Reshaping a minibinder for a Solirubrobacter ester cyclase

An arginine projects from a β-strand of the Solirubrobacter ester cyclase, placing a positive charge beside a largely nonpolar stretch of sheet. This surface was the target for a 65-residue minibinder with two helices and a C-terminal tail. All structures and outcomes here were computed, with the modelled interface as the basis for judgment, and none was measured.

Target sequence: MTNTALVHRYLEAWNTGDLDAFDALIAPDYVNHSPGLPDPQPGPEGLKPIVAAMRRDTPDLRFELLRIVDGGDHVCVHTRVHPFNALQMQIERIHDDQIAEHWRVTQP

Starting binder: MSEEEEREYKRALQARFFKEIGEILIPMYERSGDSEVKEEVKELLEELKEIVEAFLKSKTTSFYF

Backbone model:
């Protein structure tokens, strides 16, 4: 699977709330540098509650892909976050066909 | 932590992420031998600049993770 295909699946899991999909997509030692939570577990189990909570609070949450660049070890992504109409940039470090590390900045 | 202290912490955290993203993108641009990838990374850098400018104009914190 290509790095861009992996990131597309990751965004789709976010957009649909398919939490089980993250088990294949997210590395067991996954680090999320975009903390809104005080103490997330590593790996998919740390991410799933975040996704569930955000989608519960904002049922029409959707990341619209604007640009994706496969830089090799890192995939760089620019999105529009609905319904807020906010621009976001995120970078996903890929290891063994899984997302191992995530950085994010979002327009206020 | 006071509300003001929490806001300053979140803004400092966002500023750190701008730095970390820039540290990934700039070497990717400089080291790419593929002109199409290089152009795409340049566009990402321009898009990052837009987000930084919005952050500098705002006194609020992001409500996203």
């Amino acid at each position: 699977m290509t790095n861009t295909a992996l990131v597309h699946r990751y965004l789709e899991a976010w957009n649909t709330g398919d939490l089980d999909a993250f088990d294949a997509l997210i590395a067991p030692d996954y680090v999320n540098h975009s903390p809104g939570l005080p103490d997330p577990q590593p790996g998919p189990e740390g991410l799933k509650p975040i996704v569930a909570a955000m989608r519960r609070d904002t049922p029409d949450l959707r990341f619209e892909l604007l640009r994706i660049v496969d830089g090799g070890d890192h995939v760089c992504v620019h999105t529009r976050v609905h319904p807020f109409n906010a621009l976001q940039m995120q970078i996903e470090r890929i290891h063994d066909d899984q997302i191992a590390e995530h950085w994010r900045v979002t327009q206020p | 932590m006071s509300e003001e202290e929490e806001r300053e912490y979140k803004r400092a955290l966002q500023a750190r992420f701008f730095k970390e993203i820039g540290e990934i993108l700039i070497p990717m641009y400089e080291r790419s031998g593929d002109s199409e990838v290089k152009e795409e990374v340049k566009e990402l850098l321009e898009e990052l600049k837009e987000i930084v400018e919005a952050f500098l104009k705002s006194k609020t914190t992001s409500f996203y993770f």

Substitutions refer to the binder. Each variant was made from, and compared with, the parent sequence, meaning the best design up to that point.

Variant 1. I24V shortened Ile24 in the first helix, which lay against the target's His74, Ile91 and Trp103. Binding was predicted to weaken. Val24 still reached His74 and Ile91 but not Trp103, and binder Ile21 also lost that tryptophan. Valine, one carbon smaller, probably filled this hydrophobic patch less well.

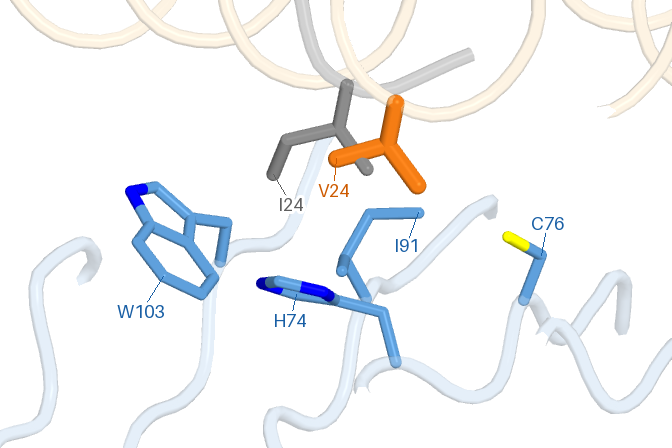
I24V near the target's His74, Ile91 and Trp103, with the old side chain gray, the new one orange and target residues blue. Throughout, dashed lines are the polar contacts of just the one model drawn; only those that persist from model to model count as bonds in the text.

Variant 2. A54R/F65L changed Ala54 in the second helix, next to target Gln107, and Phe65 in the tail, which contacted target Gly36, Ile50 and Met54 and made a backbone hydrogen bond to Arg104. The computed consequence for complex formation was a loss. Arg54 stayed beside Gln107, while Leu65 retained only Met54. Either the bulky new charge or the reduced tail contact could have been responsible.

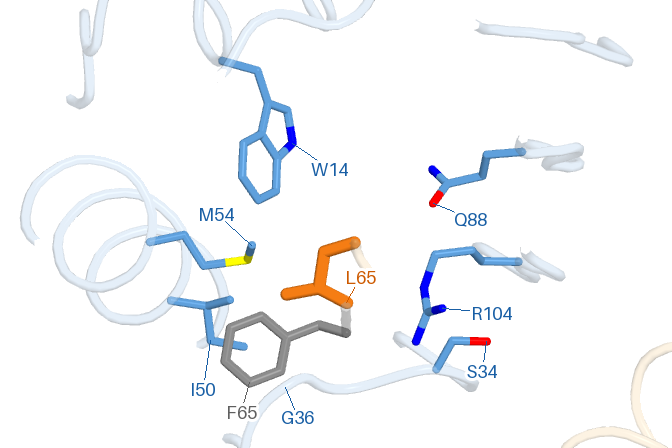
F65L with the target's Gly36, Ile50, Met54 and Arg104.

Variant 3. L13V/L44V altered Leu13, which had no stable contact with the target, and Leu44, which sat in the second helix against target Arg67, Val69 and Met89. With both in place, the target was predicted to be engaged far worse than by the parent sequence. The complex could not be modelled with confidence, so the new contacts were unknown. Shortening the central Leu44 seemed the likelier cause, although valine is also a poorer helix former at either position.

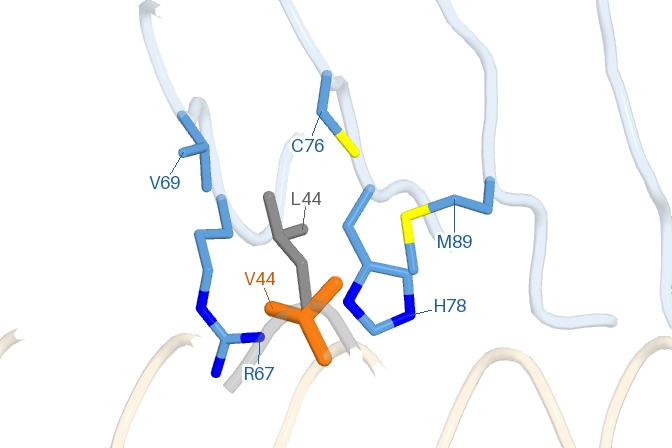
L44V with the target's Arg67, Val69 and Met89.

Variant 4. L13M/F65W replaced the same Leu13 and enlarged Phe65, the neighbor of target Gly36, Ile50 and Met54. For predicted binding, the pair was roughly neutral. Met13 grazed target His33. Trp65 kept Ile50 and Met54 and reached the target's Trp14 and Phe63, but lost Gly36 and the backbone bond to Arg104, so gains and losses may have cancelled.

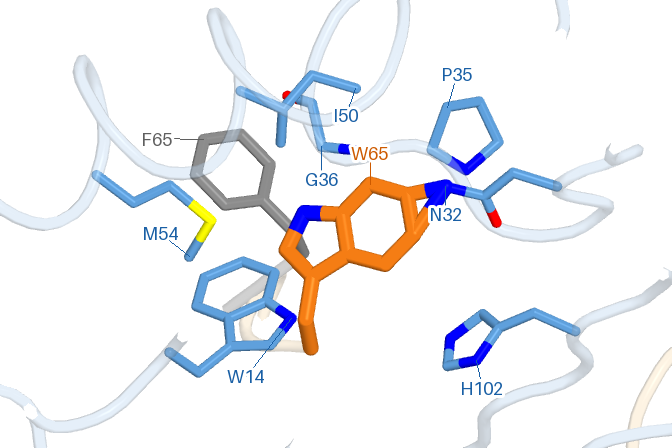
F65W near the target's Trp14, Ile50 and Met54, with the old binder laid onto the new pose.

Variant 5. E47W replaced Glu47 in the second helix, which formed a salt bridge with target Arg67 and a hydrogen bond with His78. The binder's modelled hold became looser. Trp47 contacted His78, Leu87, Gln88 and Met89 and hydrogen-bonded to Gln107, while binder Glu43 took up a salt bridge with Arg67. The broader contact apparently did not repay the lost polar pairing, and the indole may have crowded binder Leu48, which came away from Met89.

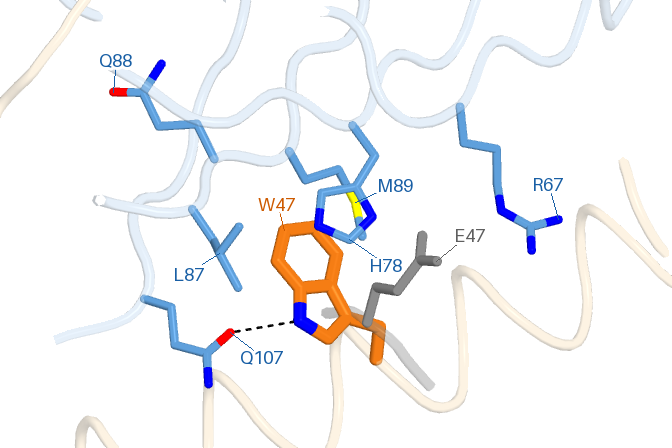
E47W with the target's Arg67, His78, Leu87 and Met89.

Variant 6. L48Y/E50M changed two second-helix residues: Leu48, resting on target Met89, and Glu50, which only brushed Leu87. Introducing them was predicted to weaken binding. Tyr48 extended to Ile91 and Val105, and Met50 made no lasting contact. In the first helix, binder Phe18 lost Val105 and Phe17 shifted toward it. A hydroxyl among nonpolar side chains may have been costly, but neither substitution was tested alone.

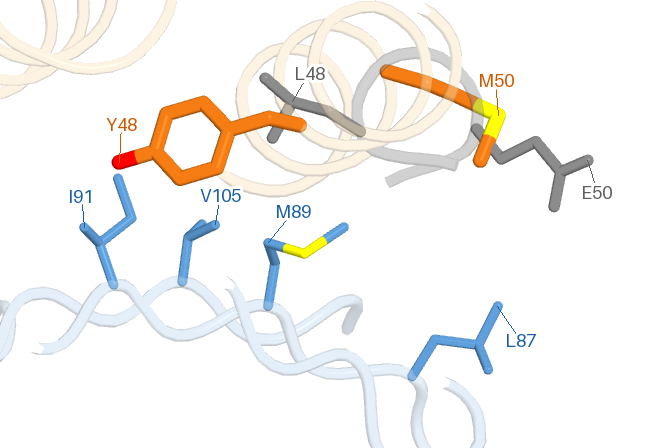
L48Y/E50M with the target's Leu87, Met89, Ile91 and Val105.

Variant 7. I26E/I51L altered Ile26, a first-helix residue without regular target contact, and Ile51, which met target Leu87 and Gln88 from the second helix. The predicted result was a loss for complex formation. Glu26 stayed clear of the target, Leu51 turned to Gln107, and binder Glu47 lost its salt bridge with Arg67. The second helix may have settled differently, though the cause could not be assigned to either substitution.

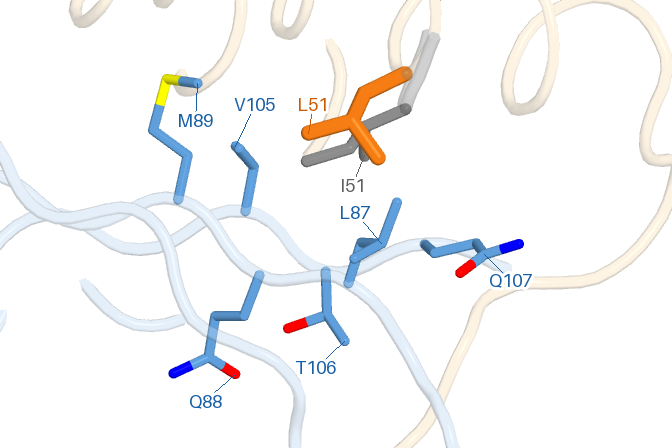
I51L with the target's Leu87, Gln88 and Gln107.

Variant 8. F17A removed a first-helix ring that lay against the target's loop residues His33 and Ser34. In the model, this variant engaged the target better than the parent sequence did. Ala17 made only light contact with Ser34, Arg104 and Val105, but binder Gln14 gained a hydrogen bond to the backbone of Arg104. The ring had perhaps kept the helix from seating closely. F17A was carried forward.

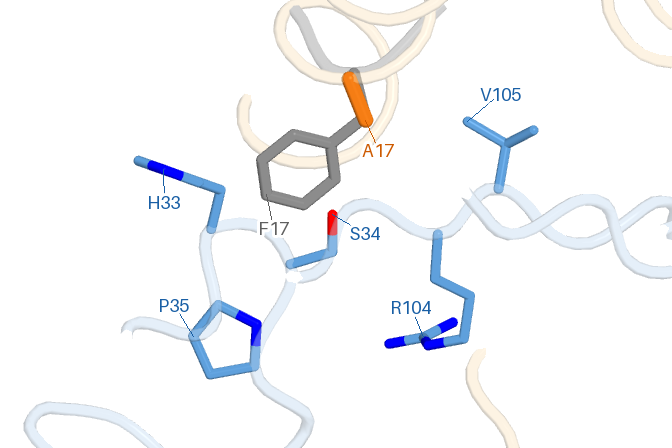
F17A with the target's His33, Ser34, Arg104 and Val105.

Variant 9. E50D shortened Glu50, which had no persistent target contact in the new parent sequence. The substitution was essentially neutral for computed binding. Asp50 just reached target Gln107, and binder Ser58 lost Pro108. Exchanging one acid for another at the rim probably changed little, and Glu50 was kept.

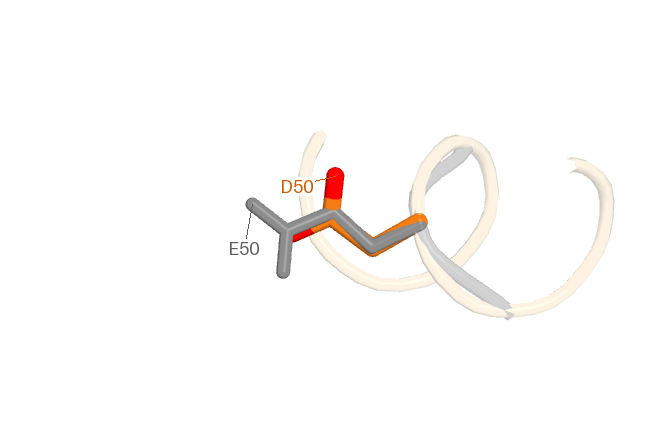
E50D, with no target residue close enough to be drawn.

Variant 10. Q14D/I24M changed Gln14, which touched target Val105 and hydrogen-bonded to the backbone of Arg104 and Thr106, and Ile24, the neighbor of His74, Ile91 and Trp103. The predicted hold on the target became tighter. Asp14 lost those hydrogen bonds and only skimmed Pro35 and Val105, while Met24 kept Ile91 and Trp103. Binder Ala17 reached Pro35 and Ile21 reached Met89, suggesting that flexible methionine or the shorter aspartate let the helix settle. Both substitutions entered the parent sequence.

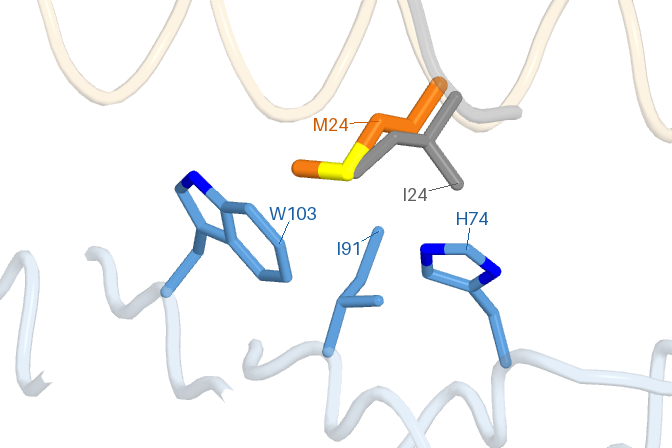
I24M with the target's His74, Ile91 and Trp103.

Variant 11. E43Q/Y64L removed the charge of Glu43, beside target Arg67, and the ring of tail residue Tyr64, which contacted target Met54, Phe84, Arg104 and Thr106. Binding was expected to stay about the same. Gln43 remained against Arg67. Leu64 contacted Met54, Val81 and Thr106 and preserved the backbone hydrogen bond to Arg104. Glu43 had formed no salt bridge in the parent sequence, which may explain why its charge seemed dispensable.

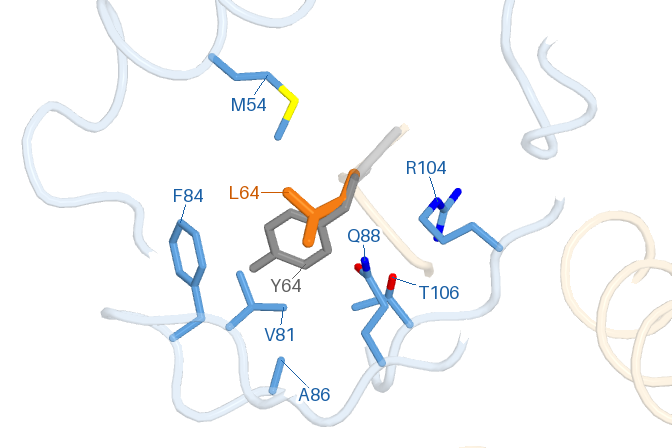
Y64L with the target's Met54, Val81, Phe84, Arg104 and Thr106.

Variant 12. V37I/L48F enlarged Val37, in marginal contact with target Val69 and Asp70, and Leu48, next to Met89. The calculation showed no real difference in complex formation. Ile37 remained marginal, and Phe48 added Val105 while binder Ile21 lost Met89. The ring seemed to redistribute hydrophobic contact without improving it.

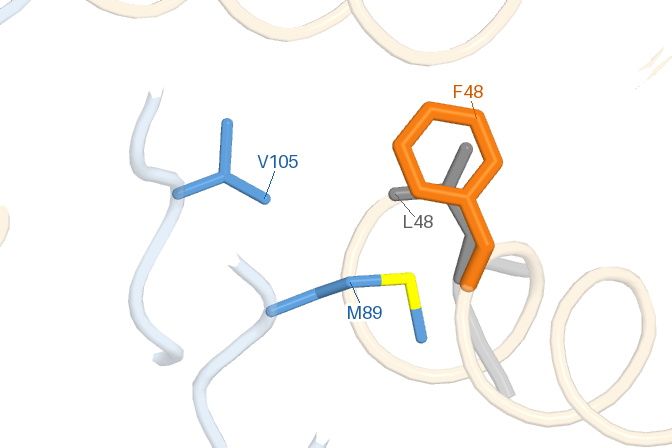
L48F with the target's Met89 and Val105.

Variant 13. L13A trimmed Leu13, which by then rested against target Pro35. With alanine in place, the target was predicted to be engaged about as well as by the parent sequence. Ala13 still contacted Pro35, so the rest of the leucine side chain probably contributed little.

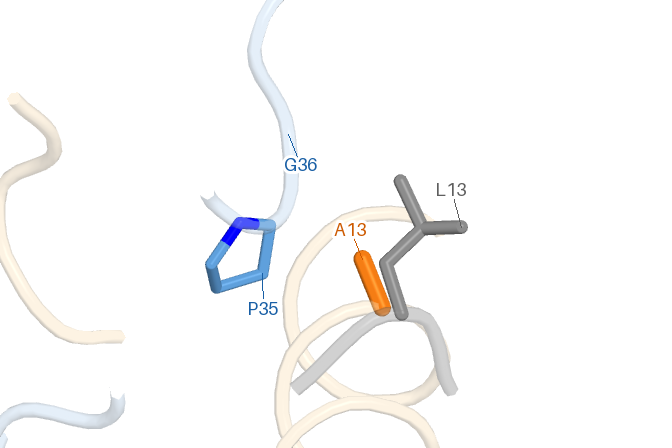
L13A with the target's Pro35 and Gly36.

Variant 14. E47D shortened Glu47, which contacted target His78 and formed a salt bridge with Arg67. For modelled binding, the substitution was close to neutral. Asp47 retained both interactions, and binder Glu43 also paired with Arg67. Set beside E47W, this suggested that a compact acid suited the position and that its exact length mattered little.

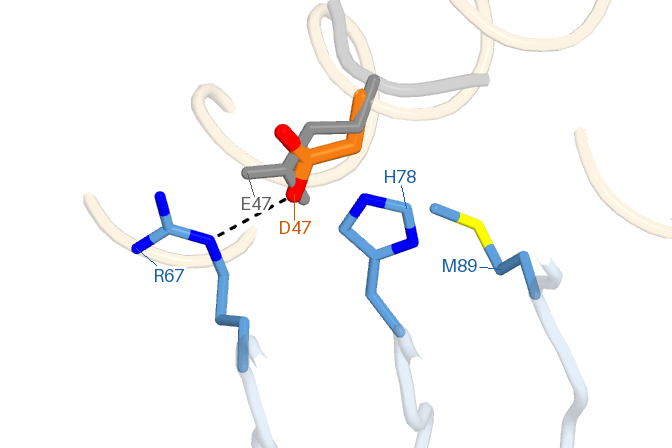
E47D with the target's Arg67, His78 and Met89.

Variant 15. F65Y added a hydroxyl to Phe65, which in this parent sequence lay against target Ser34, Leu37 and Ile50, with a backbone hydrogen bond to His102. The predicted hold was neither tighter nor looser. Tyr65 hydrogen-bonded to the target's Tyr10 and Trp14, contacted Met54, His102 and Arg104, and made backbone bonds to Ser34 and Arg104. The new bonds may only have repaid the cost of taking polar groups out of water.

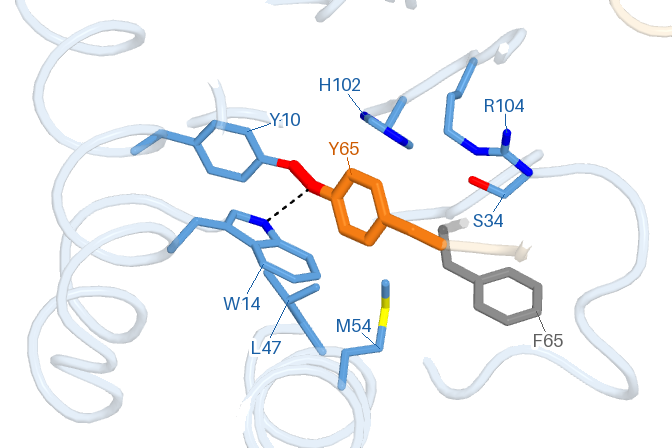
F65Y with the target's Tyr10, Trp14, Ser34, His102 and Arg104.

Variant 16. E40W replaced Glu40 in the second helix, which formed a salt bridge with target Arg67 and touched Val69. Binding was predicted to weaken greatly. Trp40 lay against both residues but could not pair with the charge. Binder Glu43 formed a salt bridge instead, while Leu44 and Glu47 lost close packing with Arg67. The acid at position 40 therefore looked important, although the indole's bulk could also have done harm.

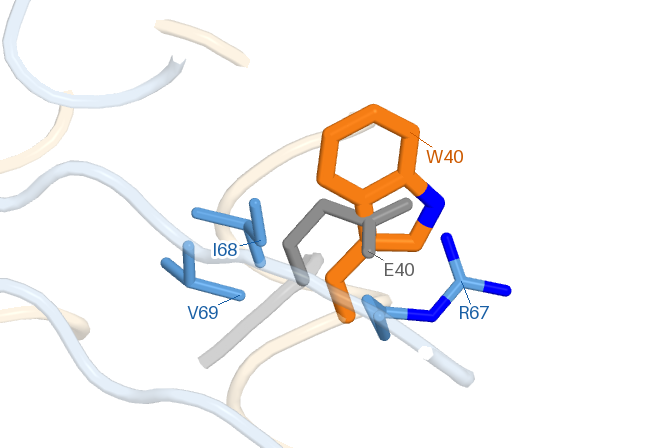
E40W with the target's Arg67, Ile68 and Val69.

Variant 17. F65S removed the Phe65 ring from its place beside target Ser34, Leu37 and Ile50. The computed effect on complex formation was negligible. Ser65 only brushed Pro35, Gly36 and Arg104, while the binder's Phe63 gained target Phe84 and Ala86. The tail appeared able to rearrange, which made it less likely that losing the ring alone explained the A54R/F65L result.

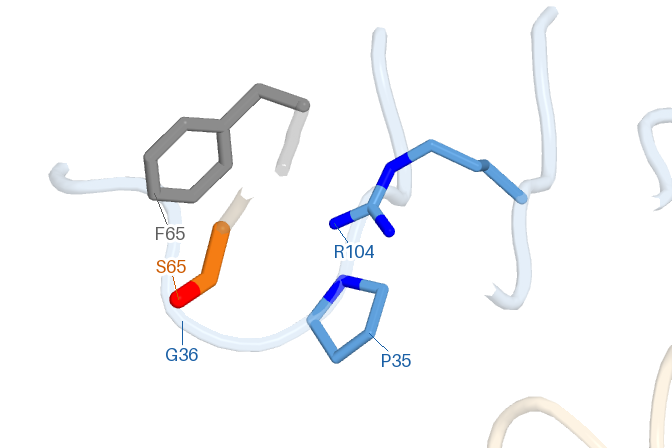
F65S near the target's Pro35, Gly36 and Arg104, with the old binder laid onto the new pose.

Variant 18. M24W/I51L changed Met24, against target Ile91 and Trp103, and Ile51, against Leu87, Gln88 and Gln107. This variant was predicted to engage the target better than the parent sequence. Trp24 left Trp103 and spread across Val69, Gly71, His74, Cys76 and Ile91, and Leu51 traded Gln88 for Met89. Binder Val41 also reached Val69, and Leu44 reached His78. The broad indole plausibly covered the sheet more fully, but its share was not isolated, and I51L had earlier been part of an unfavorable pair. Both substitutions were kept.

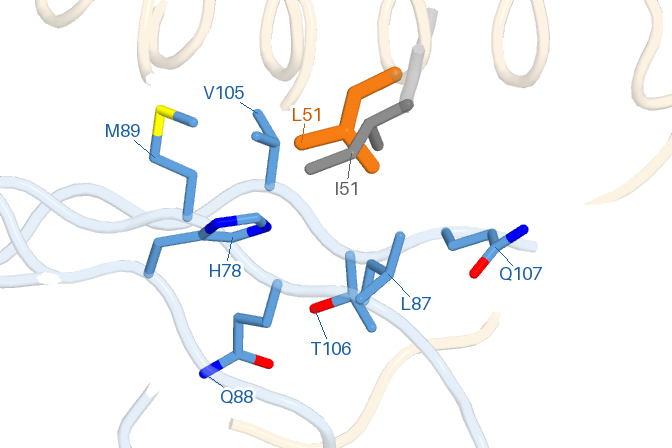
I51L with the target's Leu87, Gln88, Met89 and Gln107.

This last variant was the best design overall, carrying Q14D/F17A/I24W/I51L relative to the start. Its predicted binding was far better than that of the starting binder, and its interface was modelled with confidence.

Final binder: MSEEEEREYKRALDARAFKEIGEWLIPMYERSGDSEVKEEVKELLEELKELVEAFLKSKTTSFYF

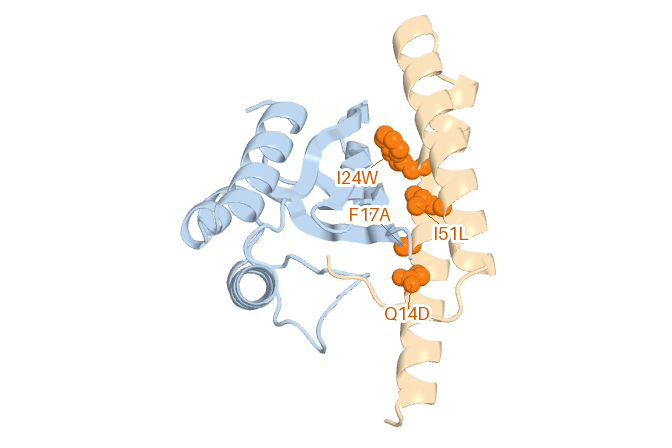
The final complex, with the target pale blue, the binder pale orange and the side chains that differ from the start shown as orange spheres.

The predictions favored a binder that covered the target's nonpolar sheet while offering a negative charge to Arg67. That meant an acid at binder position 40 and a glutamate or aspartate at 47, near target His78. The hydrophobic center came from binder Ile21, Leu44, Leu48 and Leu51 around target Met89, with a large side chain at 24, tryptophan in the best design, reaching from Val69 to Ile91. Position 17 was better small, whereas positions 13, 50 and 65 tolerated change without offering a gain.

The predictions disfavored tryptophan in place of either acid, valine at 24 and phenylalanine at 17. Valine at 44, tyrosine at 48 and arginine at 54 were also suspect, although each was tried only alongside another substitution.